# Substitutions in a nanobody directed at a BrnT family toxin

An exposed β-sheet asks a binder to cover nonpolar surface without leaving the neighboring charges unpaired. At this site on a BrnT family toxin, aromatic and aliphatic side chains lay among arginines and aspartates, bordered by loops and helices. All structures and binding effects described here were calculated, and experiments would be required to confirm them.

Target sequence: MTLNFEWDDEKAASNLTKHHVAFEDAMLVFYDPHRLDRYDGREDYGEDRFLTIALVGTVELAVAYTVRDDTIRLISARKAERHERHDYWKNR

Starting nanobody sequence: EVQLVESGGRLVRTGGSLRLSCAASGSVSSINFMGWFRQAPGKEREVVALIFSGDGSTWHADFVKGRFTISRDNAKNTVYLQMNSLKPEDTAVYYCAAIGLLTARRYWGQGTQVTVSS

Residues were numbered sequentially along each chain, not by an antibody convention. Each trial was made from, and compared with, the best design up to that point, termed the parent sequence. Substituted residues always belonged to the nanobody, whose binding loops are called CDR1, CDR2 and CDR3.

## 1. Ala104 and Arg105

Valine in place of Ala104, with serine in place of Arg105, was predicted to be severely damaging. In the parent's CDR3, Ala104 had rested against target Asp70 and Thr71 and shared a backbone-to-backbone hydrogen bond with Asp70, which Arg105 only grazed. The variant could not be placed reliably on the target. Branched valine may have crowded the backbone pairing, but the two effects were not separated.

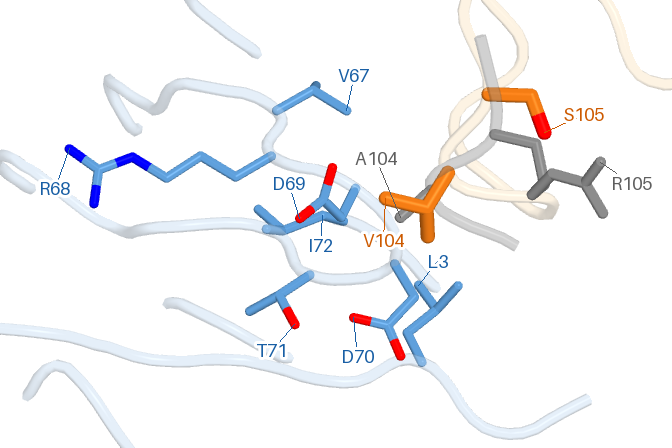
Valine in place of Ala104 and serine in place of Arg105 near target Asp70 and Thr71, with old side chains gray, new ones orange and target residues blue. The close-ups each come from a single predicted structure, whose polar contacts are dashed; only those that persist from model to model count as bonds in the text.

## 2. Arg106

Lysine in place of Arg106 was predicted to be advantageous. This CDR3 position kept its hydrogen bond to the backbone of target Val67 and now also packed against that residue, while nanobody Ala104 gained contact with target Ile72. The slimmer lysine may have let the loop settle more closely on the sheet. This variant became the parent sequence.

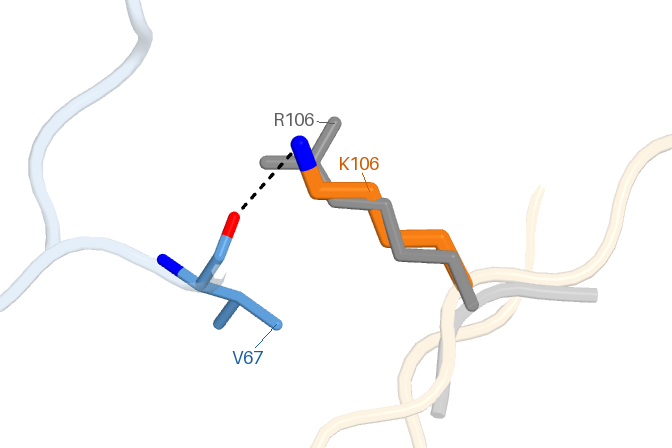
Lysine in place of Arg106, beside target Val67.

## 3. Phe52

With arginine in place of Phe52, the predicted effect was strongly damaging. The CDR2 phenyl ring had lain across target Asp37, Arg38 and Tyr39, and no dependable binding arrangement emerged without it. A flexible cation probably covered this strand poorly and may have been repelled by target Arg38.

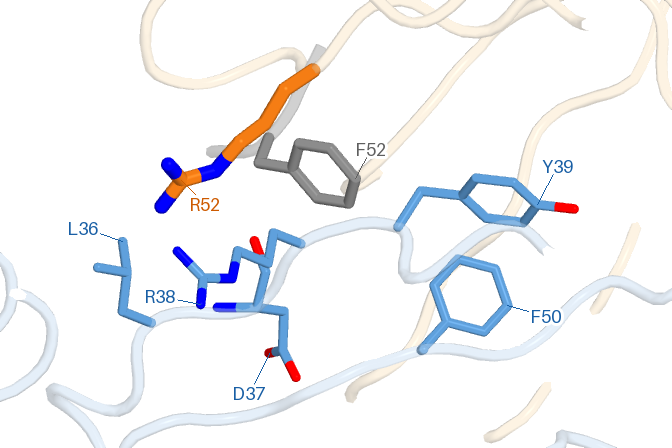
Arginine in place of Phe52, with target Asp37, Arg38 and Tyr39.

## 4. Asp55

Asparagine in place of Asp55, in CDR2, was predicted to be highly damaging. The amide still touched target Leu36 and Asn91 but lacked the salt bridge to target Arg38, which also lost its hydrogen bond with nanobody Ser57. Elsewhere, nanobody Ile99 gained packing against target Phe50, and nanobody Ala104 left target Ile72. Because asparagine nearly matches aspartate in size, the missing charge was the likeliest cause.

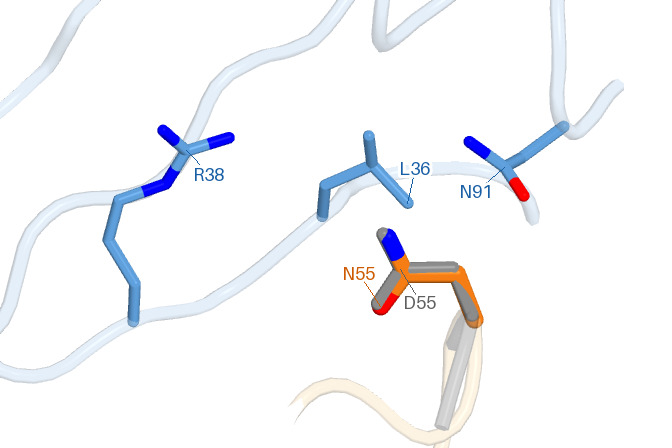
Asparagine in place of Asp55, among target Leu36, Arg38 and Asn91.

## 5. Asp55

Glutamate in place of Asp55 was also predicted to be severely damaging. Although the charge that had paired with target Arg38 remained, the complex could not be modelled with confidence. The extra methylene presumably misplaced the carboxylate, suggesting that reach mattered as well as charge.

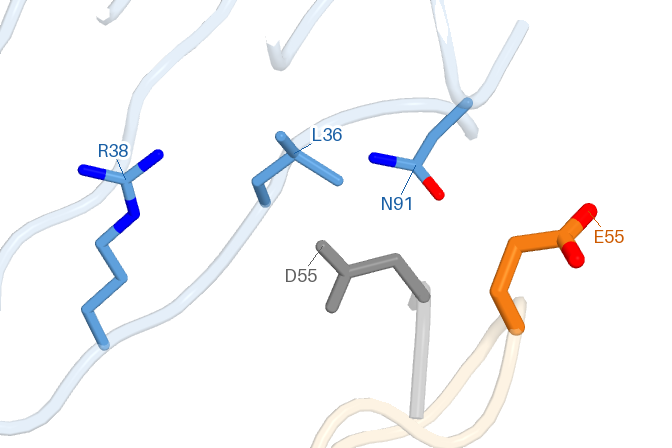
Glutamate in place of Asp55, near target Leu36, Arg38 and Asn91.

## 6. Arg105

Lysine in place of Arg105 was predicted to be tolerated, with essentially no change. In this parent, the CDR3 arginine formed a salt bridge with target Asp70, and lysine did the same. Either cation apparently suited the acidic loop, and the parent sequence kept arginine.

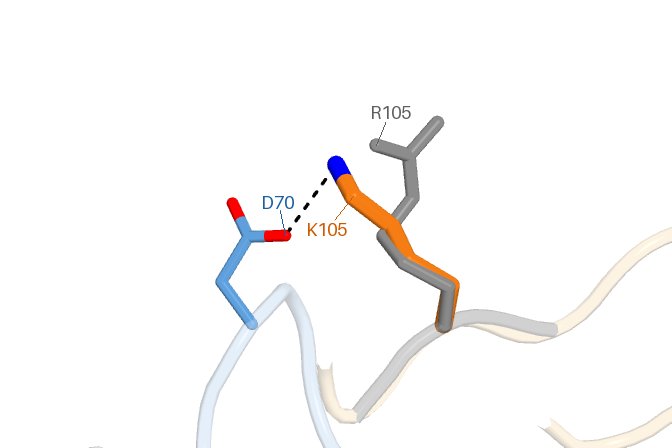
Lysine in place of Arg105, next to target Asp70.

## 7. Phe33

Tryptophan in place of Phe33 had a strongly damaging predicted effect. In CDR1, the indole retained packing against target Asp37 and Phe50, hydrogen-bonded to Asp37 and reached target Arg38 and Tyr39. Nanobody Asn32 also gained hydrogen bonds to target Arg35, Asp37 and Tyr65. However, nanobody Phe52 lost contact with target Arg38 and Tyr39, as did nanobody Asp55 with target Asn91. The larger ring seemed to gain its contacts by displacing more valuable ones in CDR2.

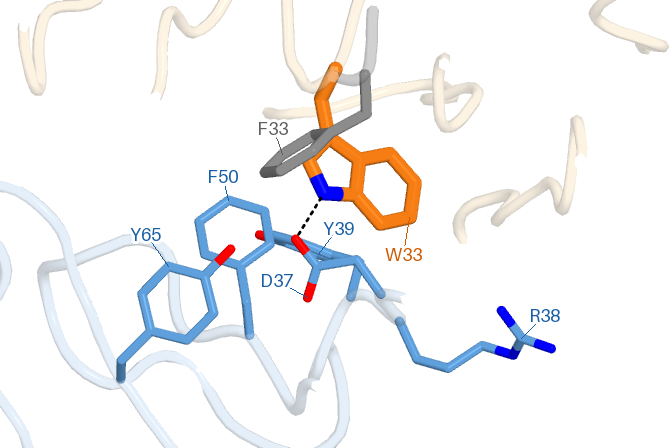
Tryptophan in place of Phe33, with target Asp37, Arg38, Tyr39 and Phe50.

## 8. Gly100

Valine in place of Gly100 was predicted to be advantageous. Neither residue touched the target consistently, so contacts did not explain the gain. Valine restricts the backbone more than glycine does and may have steadied CDR3. It joined Lys106 in the parent sequence.

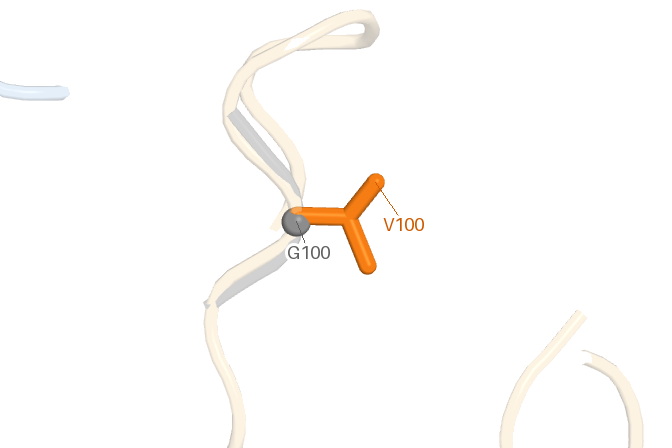
Valine in place of Gly100, with no target residue near enough to be drawn.

## 9. Asp55 and Arg105

Together, tryptophan in place of Asp55 and valine in place of Arg105 were predicted to be severely damaging. Asp55 had paired with target Arg38, whereas Arg105 in this parent merely brushed target Val67 and Asp70. No reliable complex was obtained. The earlier results at position 55 suggested that losing aspartate could have sufficed, although valine may have contributed.

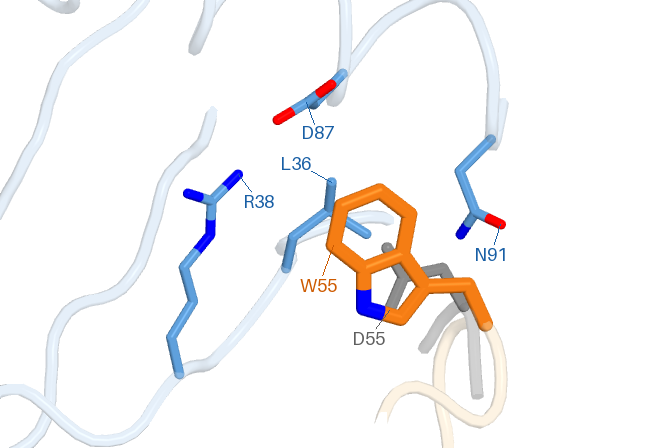
Tryptophan in place of Asp55, near target Leu36, Arg38, Asp87 and Asn91.

## 10. Ser57

Glutamine in place of Ser57 was predicted to be tolerated, bringing neither clear gain nor loss. The CDR2 serine's hydrogen bond to target Arg38 gave way to packing against the same residue, perhaps an even exchange. Serine stayed in the parent sequence.

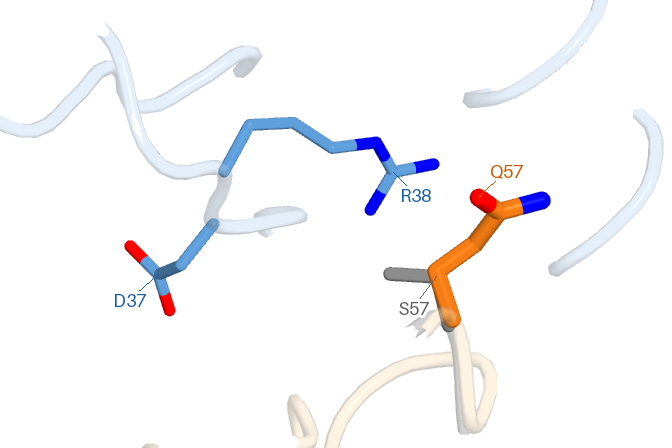
Glutamine in place of Ser57, beside target Asp37 and Arg38.

## 11. Thr103

For serine in place of Thr103, the prediction was neutral. The CDR3 threonine had leaned on target Met1, while serine made only glancing contact with target Leu3 and Asp70. Packing against the target's amino terminus appeared to matter little, and the substitution was not carried forward.

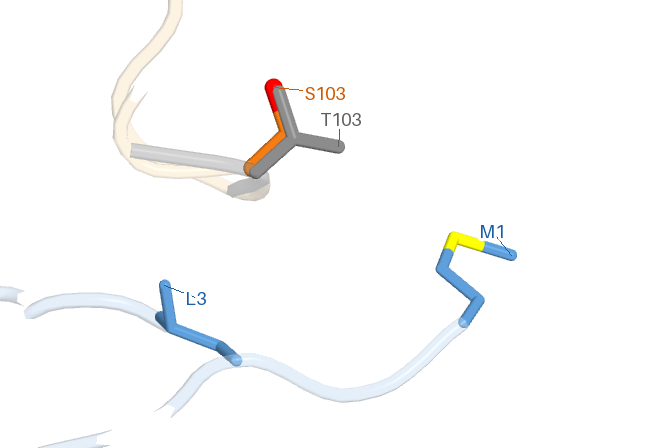
Serine in place of Thr103, near target Met1 and Leu3.

## 12. Asp55

Alanine in place of Asp55 was predicted to be highly damaging. The methyl group still touched target Asn91, but packing against target Leu36 and the salt bridge to target Arg38 disappeared. Hydrogen bonds from nanobody Gly54 to Asn91 and from nanobody Ser57 to Arg38 were lost too, as was the contact of nanobody Ala104 with target Ile72. Aspartate thus seemed to help organize its neighbors.

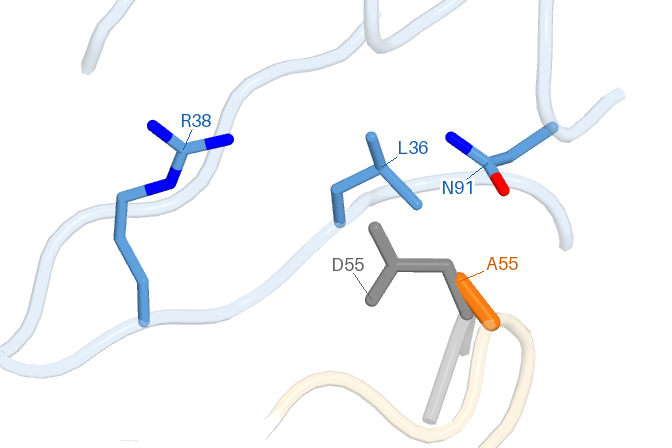
Alanine in place of Asp55, with target Leu36, Arg38 and Asn91.

## 13. Trp59 and Arg105

Isoleucine in place of Trp59, combined with leucine in place of Arg105, was predicted to be severely damaging. The CDR2 tryptophan had packed against target Tyr39, while Arg105 had scarcely met the target. The variant's position on the toxin was left uncertain. Loss of the broad aromatic contact was a plausible cause, but neither substitution was examined alone.

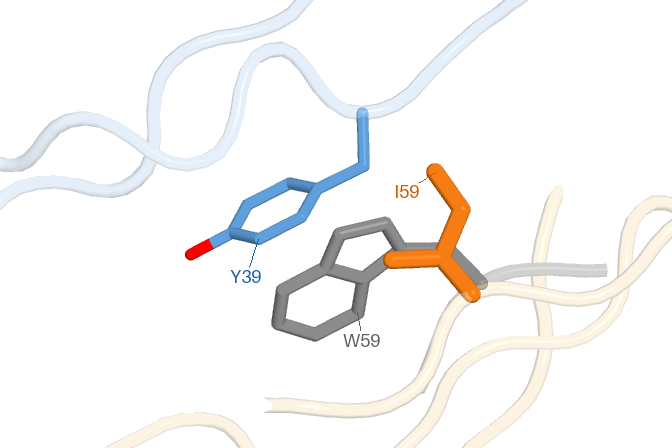
Isoleucine in place of Trp59, beside target Tyr39.

## 14. Leu101

Arginine in place of Leu101 was predicted to be strongly damaging. Leucine had nestled against target Phe30 and Tyr65, whereas arginine only skimmed target Arg35. Nanobody Ala104 lost its backbone hydrogen bond to target Asp70 and its packing on Asp70 and Thr71, touching target Val67 instead. A new hydrogen bond from nanobody Asn32 to target Asp37 did not compensate. The charge probably suited the aromatic patch poorly and unsettled CDR3.

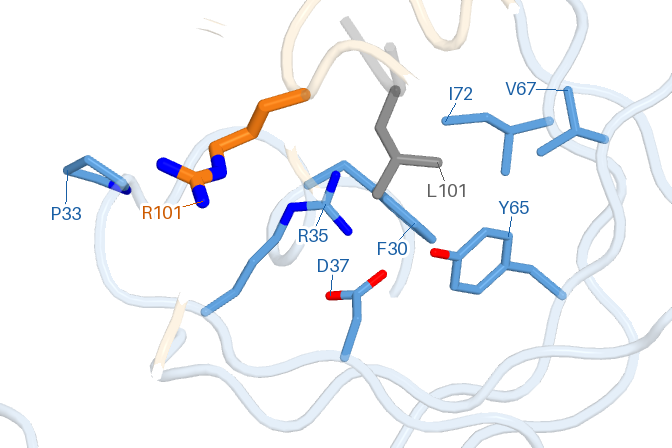
Arginine in place of Leu101, among target Phe30, Arg35 and Tyr65.

## 15. Gly54 and Asp55

The pairing of threonine in place of Gly54 with leucine in place of Asp55 was predicted to be highly damaging. Both new side chains touched target Leu36, and leucine kept contact with target Asn91. However, the backbone hydrogen bond from position 54 to Asn91 vanished, and target Arg38 lost its salt bridge and its hydrogen bond with nanobody Ser57. Packing apparently could not replace this polar network, though each substitution's share remained unknown.

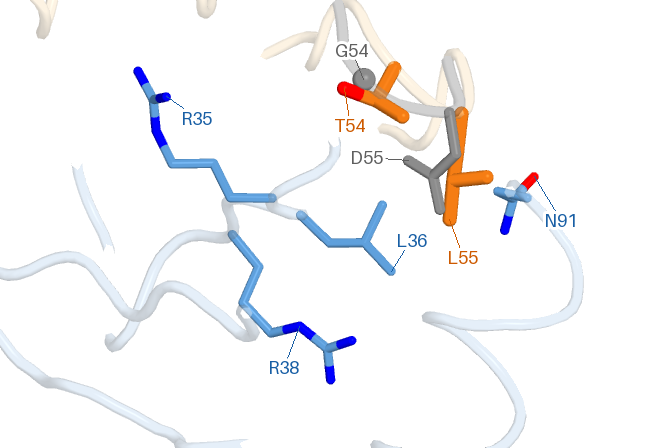
Threonine in place of Gly54 and leucine in place of Asp55, near target Leu36, Arg38 and Asn91.

## 16. Asn32 and Leu102

Aspartate in place of Asn32, with serine in place of Leu102, was predicted to be advantageous. In CDR1, a hydrogen bond to target Arg35 became a salt bridge, although the new carboxylate lay near the like charge of target Asp37. In CDR3, position 102 exchanged packing on target Tyr31 for faint contact with target Leu3, and nanobody Ala104 parted from target Ile72. Charge pairing may have outweighed these costs, or serine may have helped in its own right. Both substitutions entered the parent sequence.

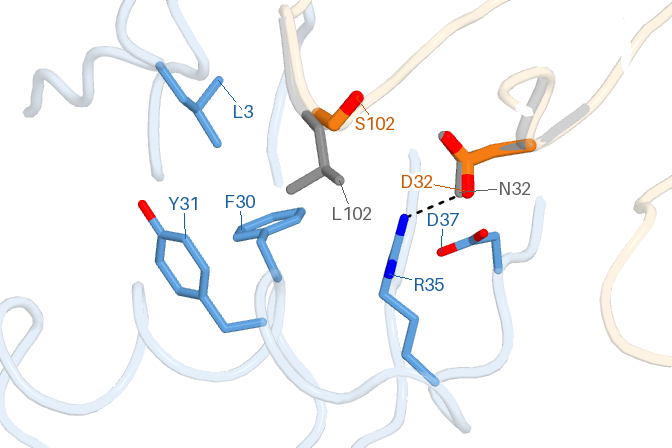
Aspartate in place of Asn32 and serine in place of Leu102, with target Leu3, Tyr31, Arg35 and Asp37.

## 17. Ser102 and Ala104

Valine in place of Ser102 and lysine in place of Ala104 were jointly predicted to be severely damaging. Serine had hardly engaged target Leu3, whereas alanine had sat against target Asp70 and Thr71. No credible bound arrangement resulted. Lysine may have been too large for the backbone pairing with Asp70, but an effect of valine could not be excluded.

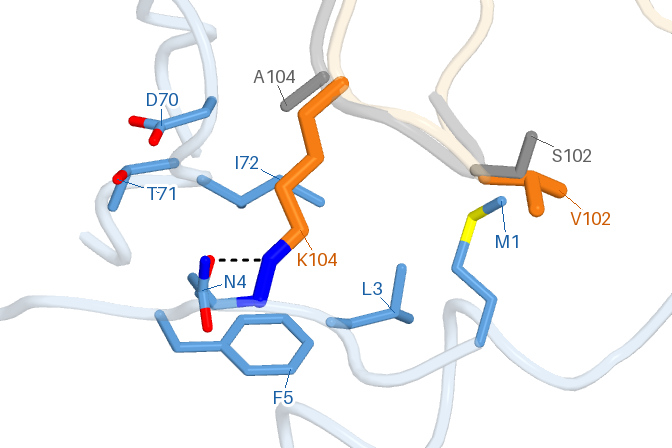
Valine in place of Ser102 and lysine in place of Ala104, near target Leu3, Asp70 and Thr71.

## The resulting design and the site's preferences

The best design was that of trial 16, which was predicted to be far better than the start. It carried aspartate in place of Asn32, valine in place of Gly100, serine in place of Leu102 and lysine in place of Arg106.

Final nanobody sequence: EVQLVESGGRLVRTGGSLRLSCAASGSVSSIDFMGWFRQAPGKEREVVALIFSGDGSTWHADFVKGRFTISRDNAKNTVYLQMNSLKPEDTAVYYCAAIVLSTARKYWGQGTQVTVSS

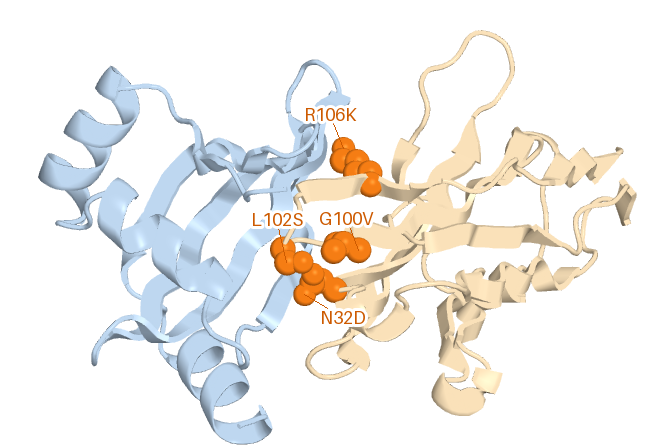
The whole final complex, with the target pale blue, the nanobody pale orange and side chains that differ from the start as orange spheres.

The predictions favored aromatic cover for the target strand from Asp37 to Tyr39, supplied by nanobody Phe33, Phe52 and probably Trp59, alongside the unvaried framework residues Val47 and Leu50. They strongly favored a short acidic side chain at nanobody position 55, facing target Arg38, and nonpolar Leu101 against target Phe30 and Tyr65. Lysine was preferred to arginine at position 106, beside target Val67, and valine to glycine at position 100. An acid opposite target Arg35 and a small residue at nanobody position 104 were supported only by paired substitutions, while positions 57, 103 and 105 accepted modest polar changes.

The predictions argued against neutralizing or lengthening nanobody Asp55, enlarging Phe33, and placing arginine at position 52 or 101. Less certainly, they also disfavored added bulk at Ala104, where the nanobody and target backbones met.